# Substitutions in a minibinder against a putative Nitrospinaceae kinase

The target is a putative serine/threonine protein kinase from Nitrospinaceae, possibly a single domain of it: MIEIPGGEVVVGDEGKERTVHVDAFFIDEHEVTNAEYGEVVATHEYREGAAGHPVTHVTFHEAQAYCEKRKARLPTGDEWEKAARGTDGRLYPWGNTLARRKPHPFYSGVVKKTAGSNRKDVSPYGVRDMAGSVWEWTDAGDGDQRETRGGLWNLHLDFEYSKTLDRNRLPADSRFLFLGFRCARSAN

The starting binder has 67 residues: HLSLKELVAAKIKALQGVADEQVELYKKDVKENGNDDDDNLSIEEGEKMIREAIRQLIIVFKHLASQ

The two are predicted to dock like this:
């Protein structure tokens, strides 16, 4: 895990920015892999050669239960965003390079690569794969509707509606090929 | 102004075009750089996964539009 210092951050889209306090926390450097998930969930099966790939097709509840077994939790939406963007309001984890340059093709969230292997998808704190790879469950949301984050895929479809979907709220029992998670924990 | 239903329909149509583009990029990447997956995943299997993921995204957008 990587330690993220506490402090105030600006979160949210342009025109909807808000300043929030985020306490110091630790977050996984990359998404949880099939091998890591299988160490806790003994019945977990995956294809040979996929051990280092992000685990997907897991519900919010399964992701939360995994993190709890590691004495961790799912990140909050604000924690996830700070880990990806830092405090300088950058558009992407690596800076303000225009959206036309993408470190990941869309299919990399489906036909996966080893988690953390993309050298360009690195946040200011060293957190990996926050722009691409898979979507990730967070502990944001309301009731049975939980928020997902991540993926440059949404920038590929430049519609006004796609900006409002950058933070998808999905039923907590959803399972998708492109939806995984990572863990976080409070520093105190 | 497009209705929410019209925006969802346009998004779904755009996703179908994205599927073909992404399959072509995937095939090119495998030819140039090989496959990271050691379980003998064929190009055909990878294509099916990409198309299934796009189908699942359409389900997601239909759900979000119904909210």
């Amino acid at each position: 895990m990587i330690e993220i210092p506490g402090g105030e951050v600006v979160v949210g889209d342009e025109g909807k920015e808000r300043t929030v306090h985020v306490d110091a926390f630790f977050i996984d450097e990359h998404e949880v892999t099939n091998a890591e998930y299988g160490e806790v969930v003994a019945t977990h099966e995956y294809r040979e050669g996929a051990a280092g790939h992000p685990v997907t097709h897991v519900t919010f509840h399964e992701a939360q239960a995994y993190c709890e077994k590691r004495k961790a939790r799912l990140p909050t939406g604000d924690e996830w965003e700070k880990a990806a963007r830092g405090t300088d309001g950058r558009l992407y984890p690596w800076g303000n390079t225009l959206a036309r340059r993408k470190p990941h093709p869309f299919y990399s969230g489906v036909v996966k690569k080893t988690a953390g292997s993309n050298r360009k998808d690195v946040s200011p704190y060293g957190v990996r794969d926050m722009a691409g790879s898979v979507w990730e469950w967070t502990d944001a949301g309301d009731g049975d509707q939980r928020e997902t984050r991540g993926g440059l895929w949404n920038l590929h479809l430049d519609f006004e509606y796609s900006k409002t979907l950058d933070r998808n709220r999905l039923p907590a029992d959803s399972r998708f090929l492109f939806l995984g998670f990572r863990c976080a924990r409070s520093a105190n | 102004h497009l209705s929410l239903k019209e925006l969802v329909a346009a998004k779904i149509k755009a996703l179908q075009g994205v599927a073909d583009e992404q399959v072509e990029l995937y095939k090119k990447d495998v030819k140039e750089n090989g496959n990271d997956d050691d379980d003998n995943l064929s190009i055909e299997e990878g294509e099916k996964m990409i198309r299934e993921a796009i189908r699942q995204l359409i389900i997601v957008f239909k759900h979000l539009a119904s909210q």

The binder is two helices joined by an acidic loop. Helix 2 lies along a largely nonpolar target surface that includes F106, V110, W135 and F176 to F178. Helix 1 reaches target Y107, L157 and Y161, and the loop lies near target R47, H53 and T114.

All structures and outcomes here are computed predictions for the interface, not measurements. Each mutant is built on and compared with the best design so far, called the reference, and its substitutions are kept only if it improves on it.

1. The mutant D38F, I50V, A65I is a poorer predicted binder. In helix 2, I50 rests against target Y107 and V111, whereas the shorter valine reaches only Y107. The new loop phenylalanine touches both without rescuing the design, and position 65 stays clear of the target. Lost packing at position 50 is a plausible cause.

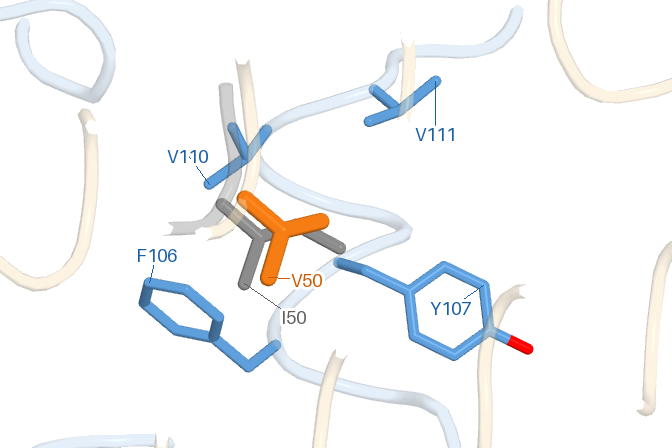
I50V near target F106, Y107, V110 and V111, with the old side chain gray, the new one orange and target residues blue. The close-ups each come from a single predicted structure, whose polar contacts are dashed; the text counts only contacts that most of the models share.

2. With E45S, I50P and L57N, predicted affinity decreases sharply, and no reliable binding arrangement emerges. E45 has no consistent contact to lose, but L57 sits among target F106, W135, W153 and F178. A polar amide probably suits that aromatic cluster badly, and proline at position 50 may disrupt helix 2.

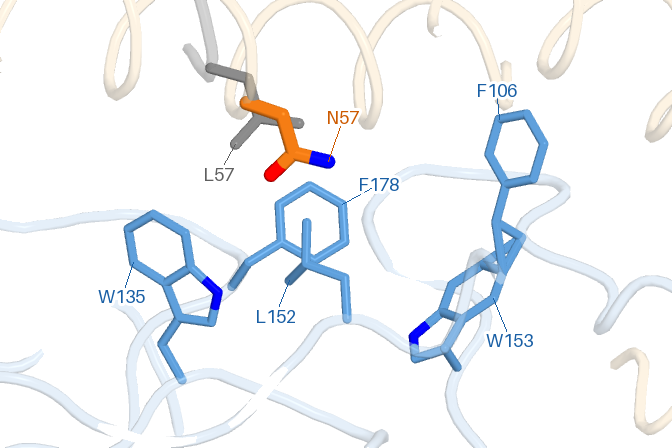
L57N among target F106, W135, L152, W153 and F178.

3. Together, L4I, Q22N and D38Q are predicted to be harmless. Q22 in helix 1 hydrogen-bonds to the backbone of target F106 and Y107, while the shorter asparagine only grazes F106, so those bonds appear dispensable. Positions 4 and 38 make little or no contact in either design.

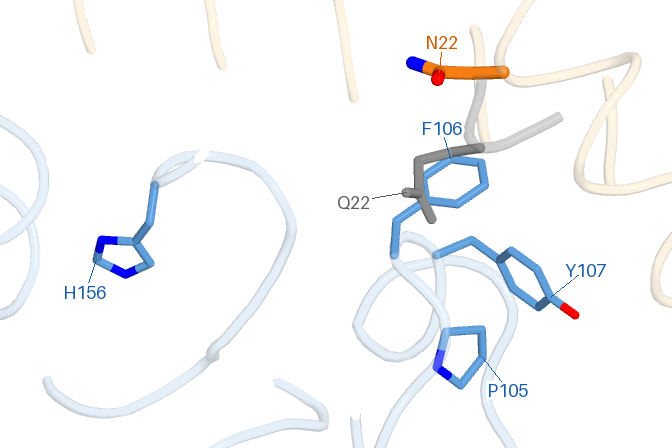
Q22N beside target P105, F106, Y107 and H156.

4. The combination A10V, D38W, V60L is predicted to be very harmful. V60 in helix 2 fits against target W135, L170, F176 and F178. Leucine keeps only L170 and F176, and binder H63 loses target P171, suggesting that the longer side chain fits poorly. Tryptophan 38 spreads over target Y107, S108 and V111 to K113 without saving the mutant, and position 10 makes no contact.

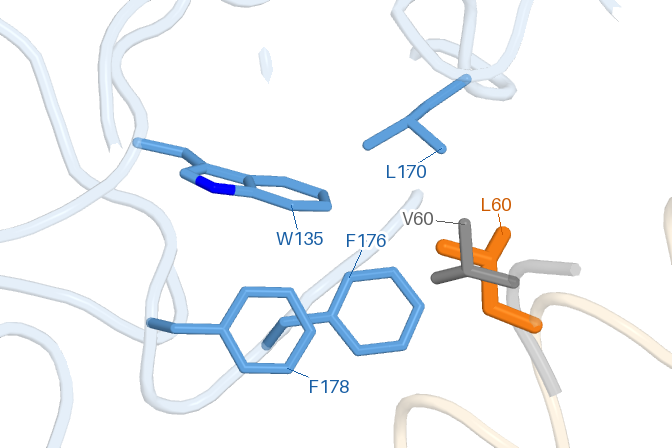
V60L against target W135, L170, F176 and F178.

5. Y26S, E45Y and L57F give a much poorer predicted binder, which sits differently on the target. Serine gives up the contacts of Y26, in helix 1, with target Y107 and V111. Phenylalanine 57 keeps target W135, W153 and F178 but loses F106. These losses may outweigh the new hydrogen bond from tyrosine 45 to target R47.

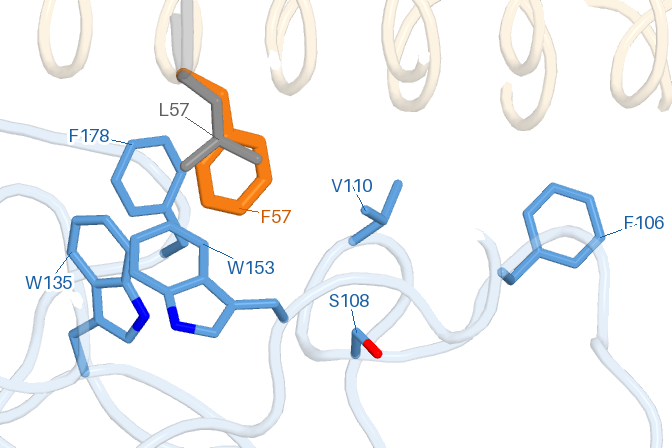
L57F near target F106, V110, W135, W153 and F178.

6. Predicted affinity is essentially unchanged by L7M, D36Q and D37S. Methionine 7 loses target Y161, position 36 exchanges hydrogen bonds with target T114 for one with K113, and serine 37 only brushes target H53 and nearby residues. Binder D38 takes over bonding to T114, which suggests an adaptable loop.

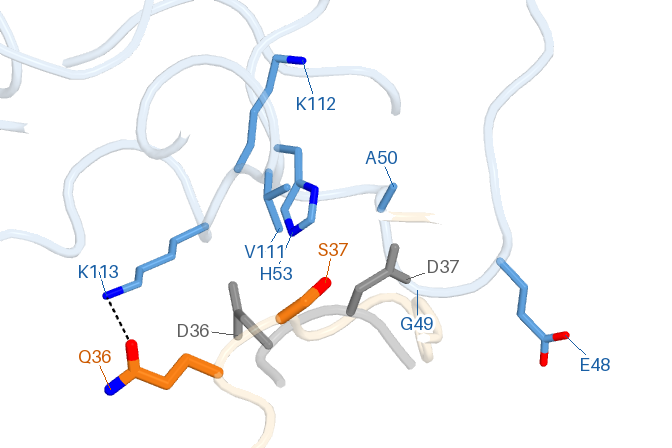
D36Q and D37S near target H53, V111, K112 and K113.

7. The mutant E21H, D39K, F61L is neither a better nor a poorer predicted binder. Reversing the charge at position 39 removes a salt bridge to target R47, but binder D38 forms one instead, apparently compensating. Leucine 61 keeps the contact with target L165, and position 21 remains outside the interface.

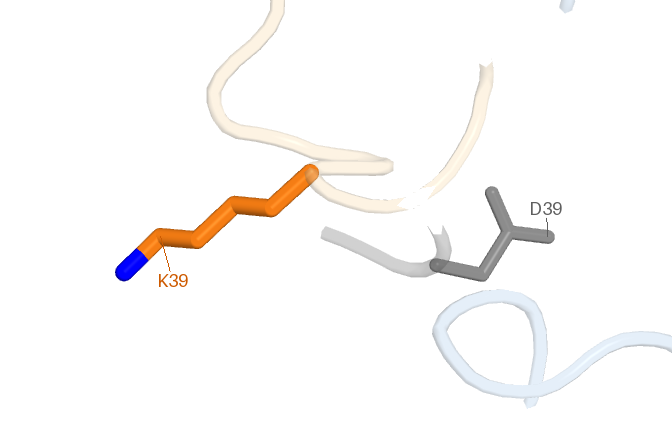
D39K, with the old binder overlaid on the new pose and no target residue near enough to draw.

8. L15M, D38G and G46V are predicted to be harmless as a set. Position 15 has no consistent contact, and position 38 skims target G49 before and after. Valine 46 in helix 2 settles against target V111 as binder I50 loses it, so one nonpolar contact may simply replace another.

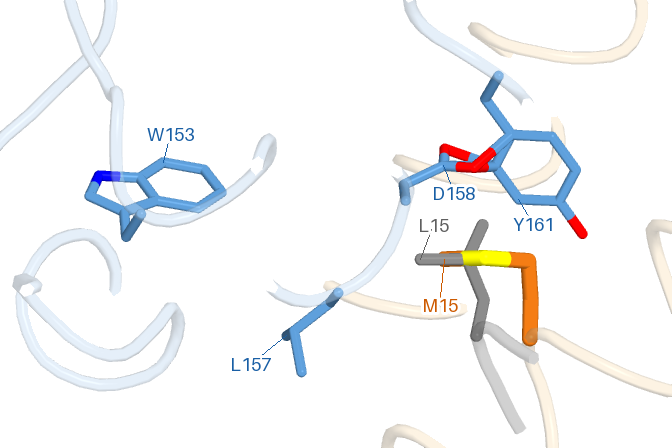
L15M with target W153, L157, D158 and Y161.

9. Predicted affinity decreases with I50L, E52F and L64A, all in helix 2. Leucine 50 meets target V110 in place of Y107 and V111. Phenylalanine 52 scarcely reaches target L177, which E52 lies against, and alanine 64 loses target N168. Every position surrenders a contact, so none can be singled out.

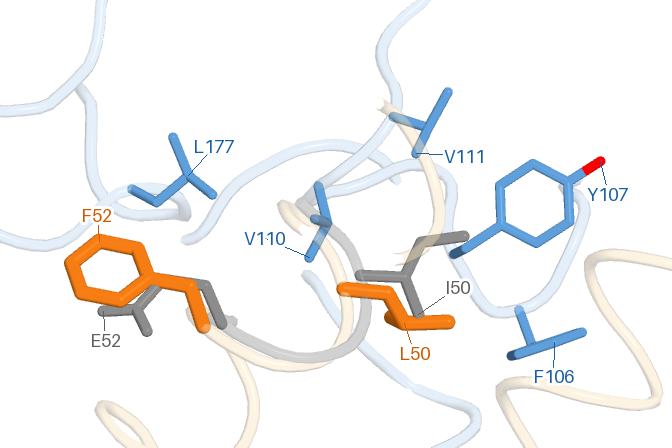
I50L and E52F near target Y107, V110, V111 and L177.

10. The helix 1 mutant L7I, V8Y, K11R is a better predicted binder and becomes the reference. Arginine 11 keeps the lysine's contact with target L157 and adds salt bridges to target D158 and D166. Its longer reach and broad guanidinium group suit this acidic patch and probably explain the gain, although the substitution is not tested alone. Isoleucine 7 retains target Y161, and tyrosine 8 just reaches target N168. In this model, binder D38 rather than D39 pairs with target R47.

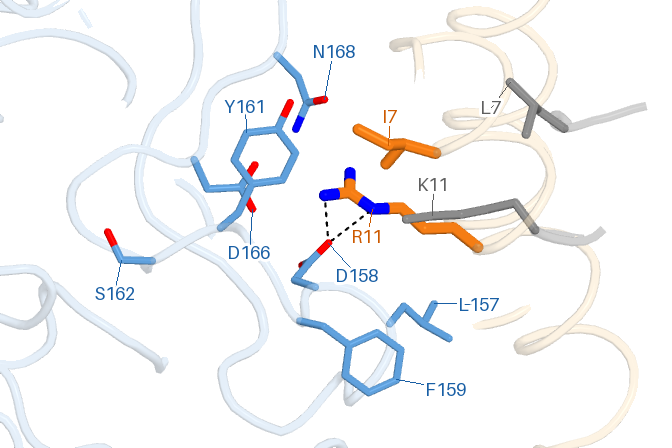
K11R and L7I near target L157, D158, Y161 and D166.

11. Y26I, V30I and F61Y are together predicted to be harmful. Isoleucine 26 loses target Y107 and keeps only a marginal contact with V111. Position 61, which lies against target W135 in the new reference, stays there as tyrosine, and position 30 makes no contact. Losing the broad aromatic ring at position 26 is the likeliest explanation.

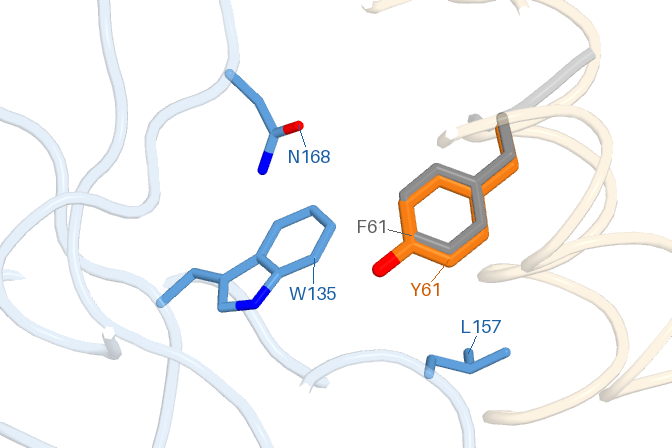
F61Y beside target W135, L157 and N168.

12. Predicted affinity decreases greatly with D37L, I50F and F61S, and the binder shifts. Leucine 37 touches target V111 but cannot make the hydrogen bonds to target T114 that D37 makes in this reference. Phenylalanine 50 moves from target Y107 and V111 to P105, F106 and W153, perhaps because it is too bulky for the original spot. Serine 61 loses target W135.

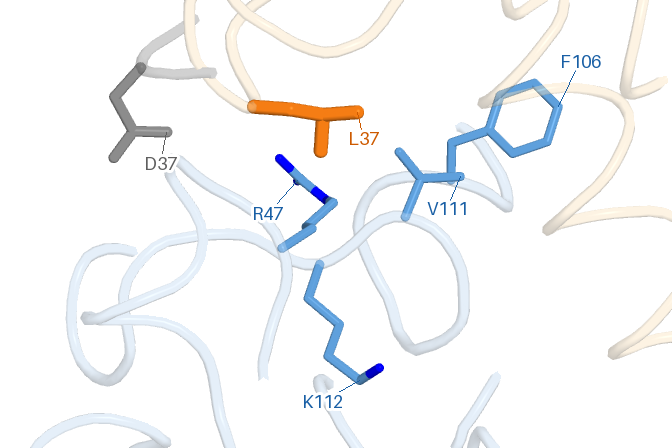
D37L near target R47, F106, V111 and K112, with the old binder overlaid on the new pose.

13. The mutant Q22N, D37N, V60Q is a far poorer predicted binder and cannot be placed reliably on the target. In the reference, Q22 touches target F106, D37 bonds to target T114, and V60 meets target W135, F176 and F178. Since Q22N is tolerated in mutant 3, suspicion falls mainly on the larger, polar glutamine among those aromatic rings.

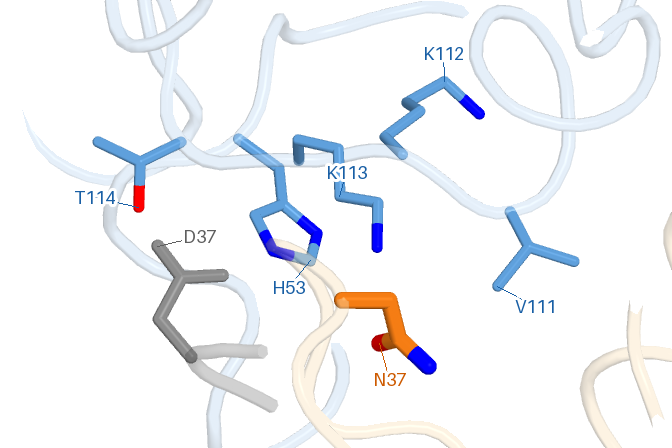
D37N near target H53, K112, K113 and T114, with the mutant overlaid on the reference pose.

14. D37N, D38E and E52S make a poorer predicted binder. Asparagine 37 loses the bonds to target T114, and glutamate 38 loses target H53 and the salt bridge to R47, though binder D39 recovers the latter. Serine 52 hardly reaches target L177. Because the loop tolerates other changes, this shortened side chain may share the blame.

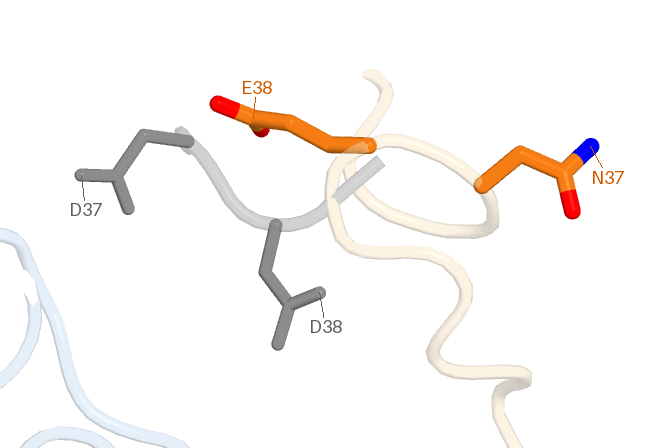
D37N and D38E, with the old binder overlaid on the new pose and no target residue near enough to draw.

15. Changing helix 1 by Y8L, R11S and Y26N is predicted to be very harmful, and the binder moves. Serine 11 forfeits the salt bridges to target D158 and D166 and only grazes L157. Asparagine 26 loses target Y107 and V111, and leucine 8 the faint contact with target N168. The helix probably loses its hold at both ends.

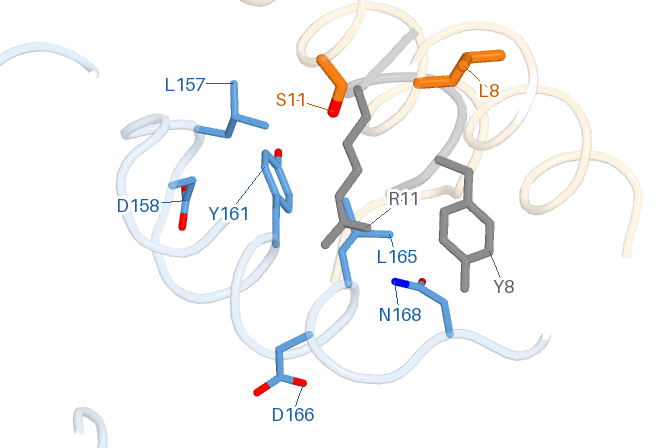
R11S and Y8L near target L157, D158, D166 and N168.

16. With L15V, D37Y and H63Q, predicted affinity decreases. Tyrosine 37 trades the bonds to target T114 for hydrogen bonds to target H53 and Y107 and broad contact around V111. Position 15 remains marginal, glutamine 63 loses a light touch on target P171, and binder R11 leaves target L157 for Y161. These contacts do not clearly explain the decline.

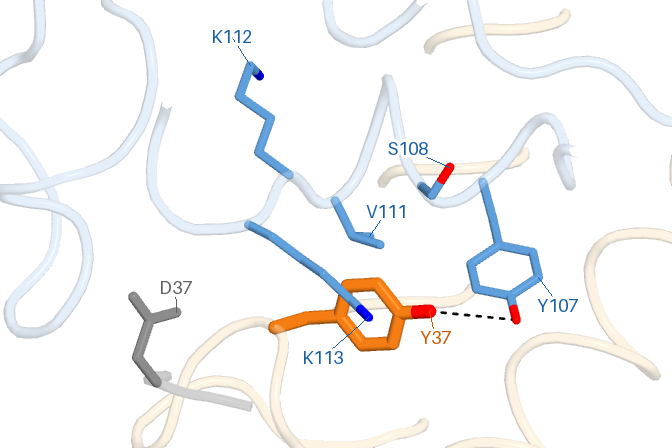
D37Y near target Y107, S108, V111 and K113, with the old binder overlaid on the new pose.

17. The mutant I7A, E52V, Q56M is a much poorer predicted binder, with no dependable model of the complex. In the reference, I7 meets target Y161 and E52 meets target L177. Q56 in helix 2 lies along target F176 to F178 and hydrogen-bonds to the backbone of L177. Methionine cannot supply that bond, a likely but unproven cause.

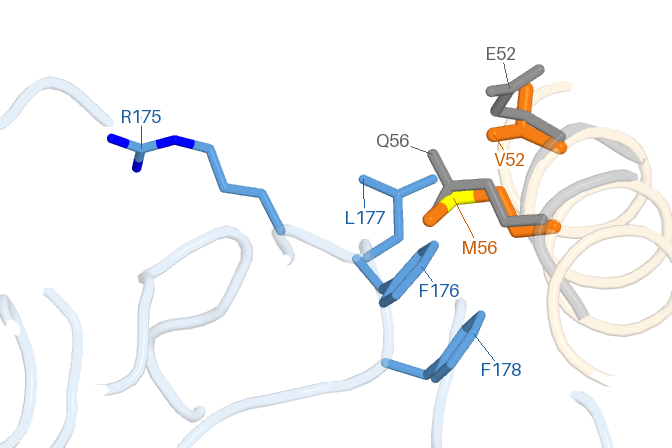
Q56M and E52V near target R175 to F178, with the mutant overlaid on the reference pose.

18. Predicted affinity increases with A53V, V60A and H63W, and all are kept. A53 touches only target V110, whereas valine reaches target F106, L177 and F178. Alanine 60 retains just target F176, while tryptophan 63 covers target L170 and P171, where histidine makes little contact. Shrinking position 60 may let the enlarged side chains on either side settle against nonpolar surface, but their contributions cannot be separated.

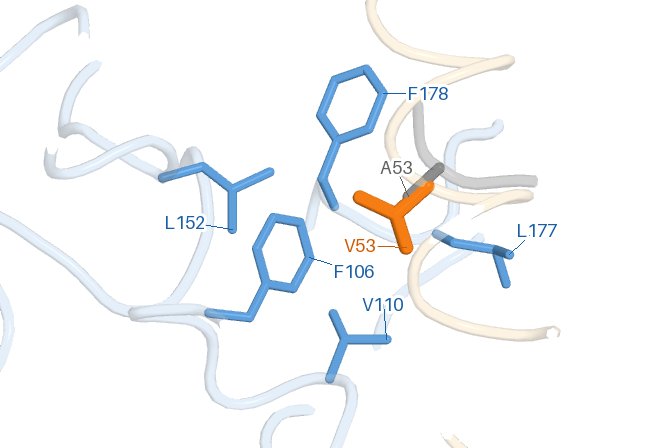
A53V among target F106, V110, L152, L177 and F178.

The best design is mutant 18, a better predicted binder than the start, with a confidently modelled interface. It carries L7I, V8Y, K11R, A53V, V60A and H63W: HLSLKEIYAARIKALQGVADEQVELYKKDVKENGNDDDDNLSIEEGEKMIREVIRQLIIAFKWLASQ

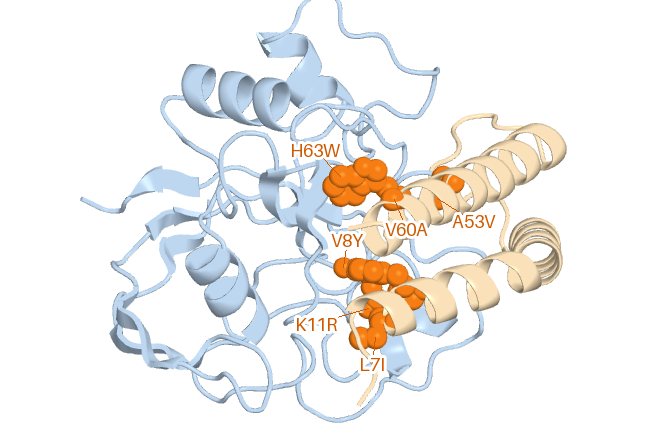
The final complex, with the target pale blue, the binder pale orange and the substituted side chains as orange spheres.

The predictions favor a closely fitted, mostly nonpolar face on binder helix 2. This means valine at 53 and leucine at 57 against the target's aromatic cluster, a small residue at 60, and tryptophan at 63 over target L170 and P171. Q56 adds a hydrogen bond to the target backbone. On helix 1, they favor arginine at 11 near target D166, tyrosine at 8 bonding to target N168, and tyrosine at 26 beside target V111. The loop is more forgiving, though an aspartate able to pair with target R47 appears useful.

The predictions disfavor polar or bulkier residues at binder positions 57 and 60, and every tested replacement of Y26, I50, E52 or Q56. Large aromatic residues in the loop add contacts without a predicted benefit. Because all substitutions are tested in groups, these preferences are inferences from the pattern across mutants.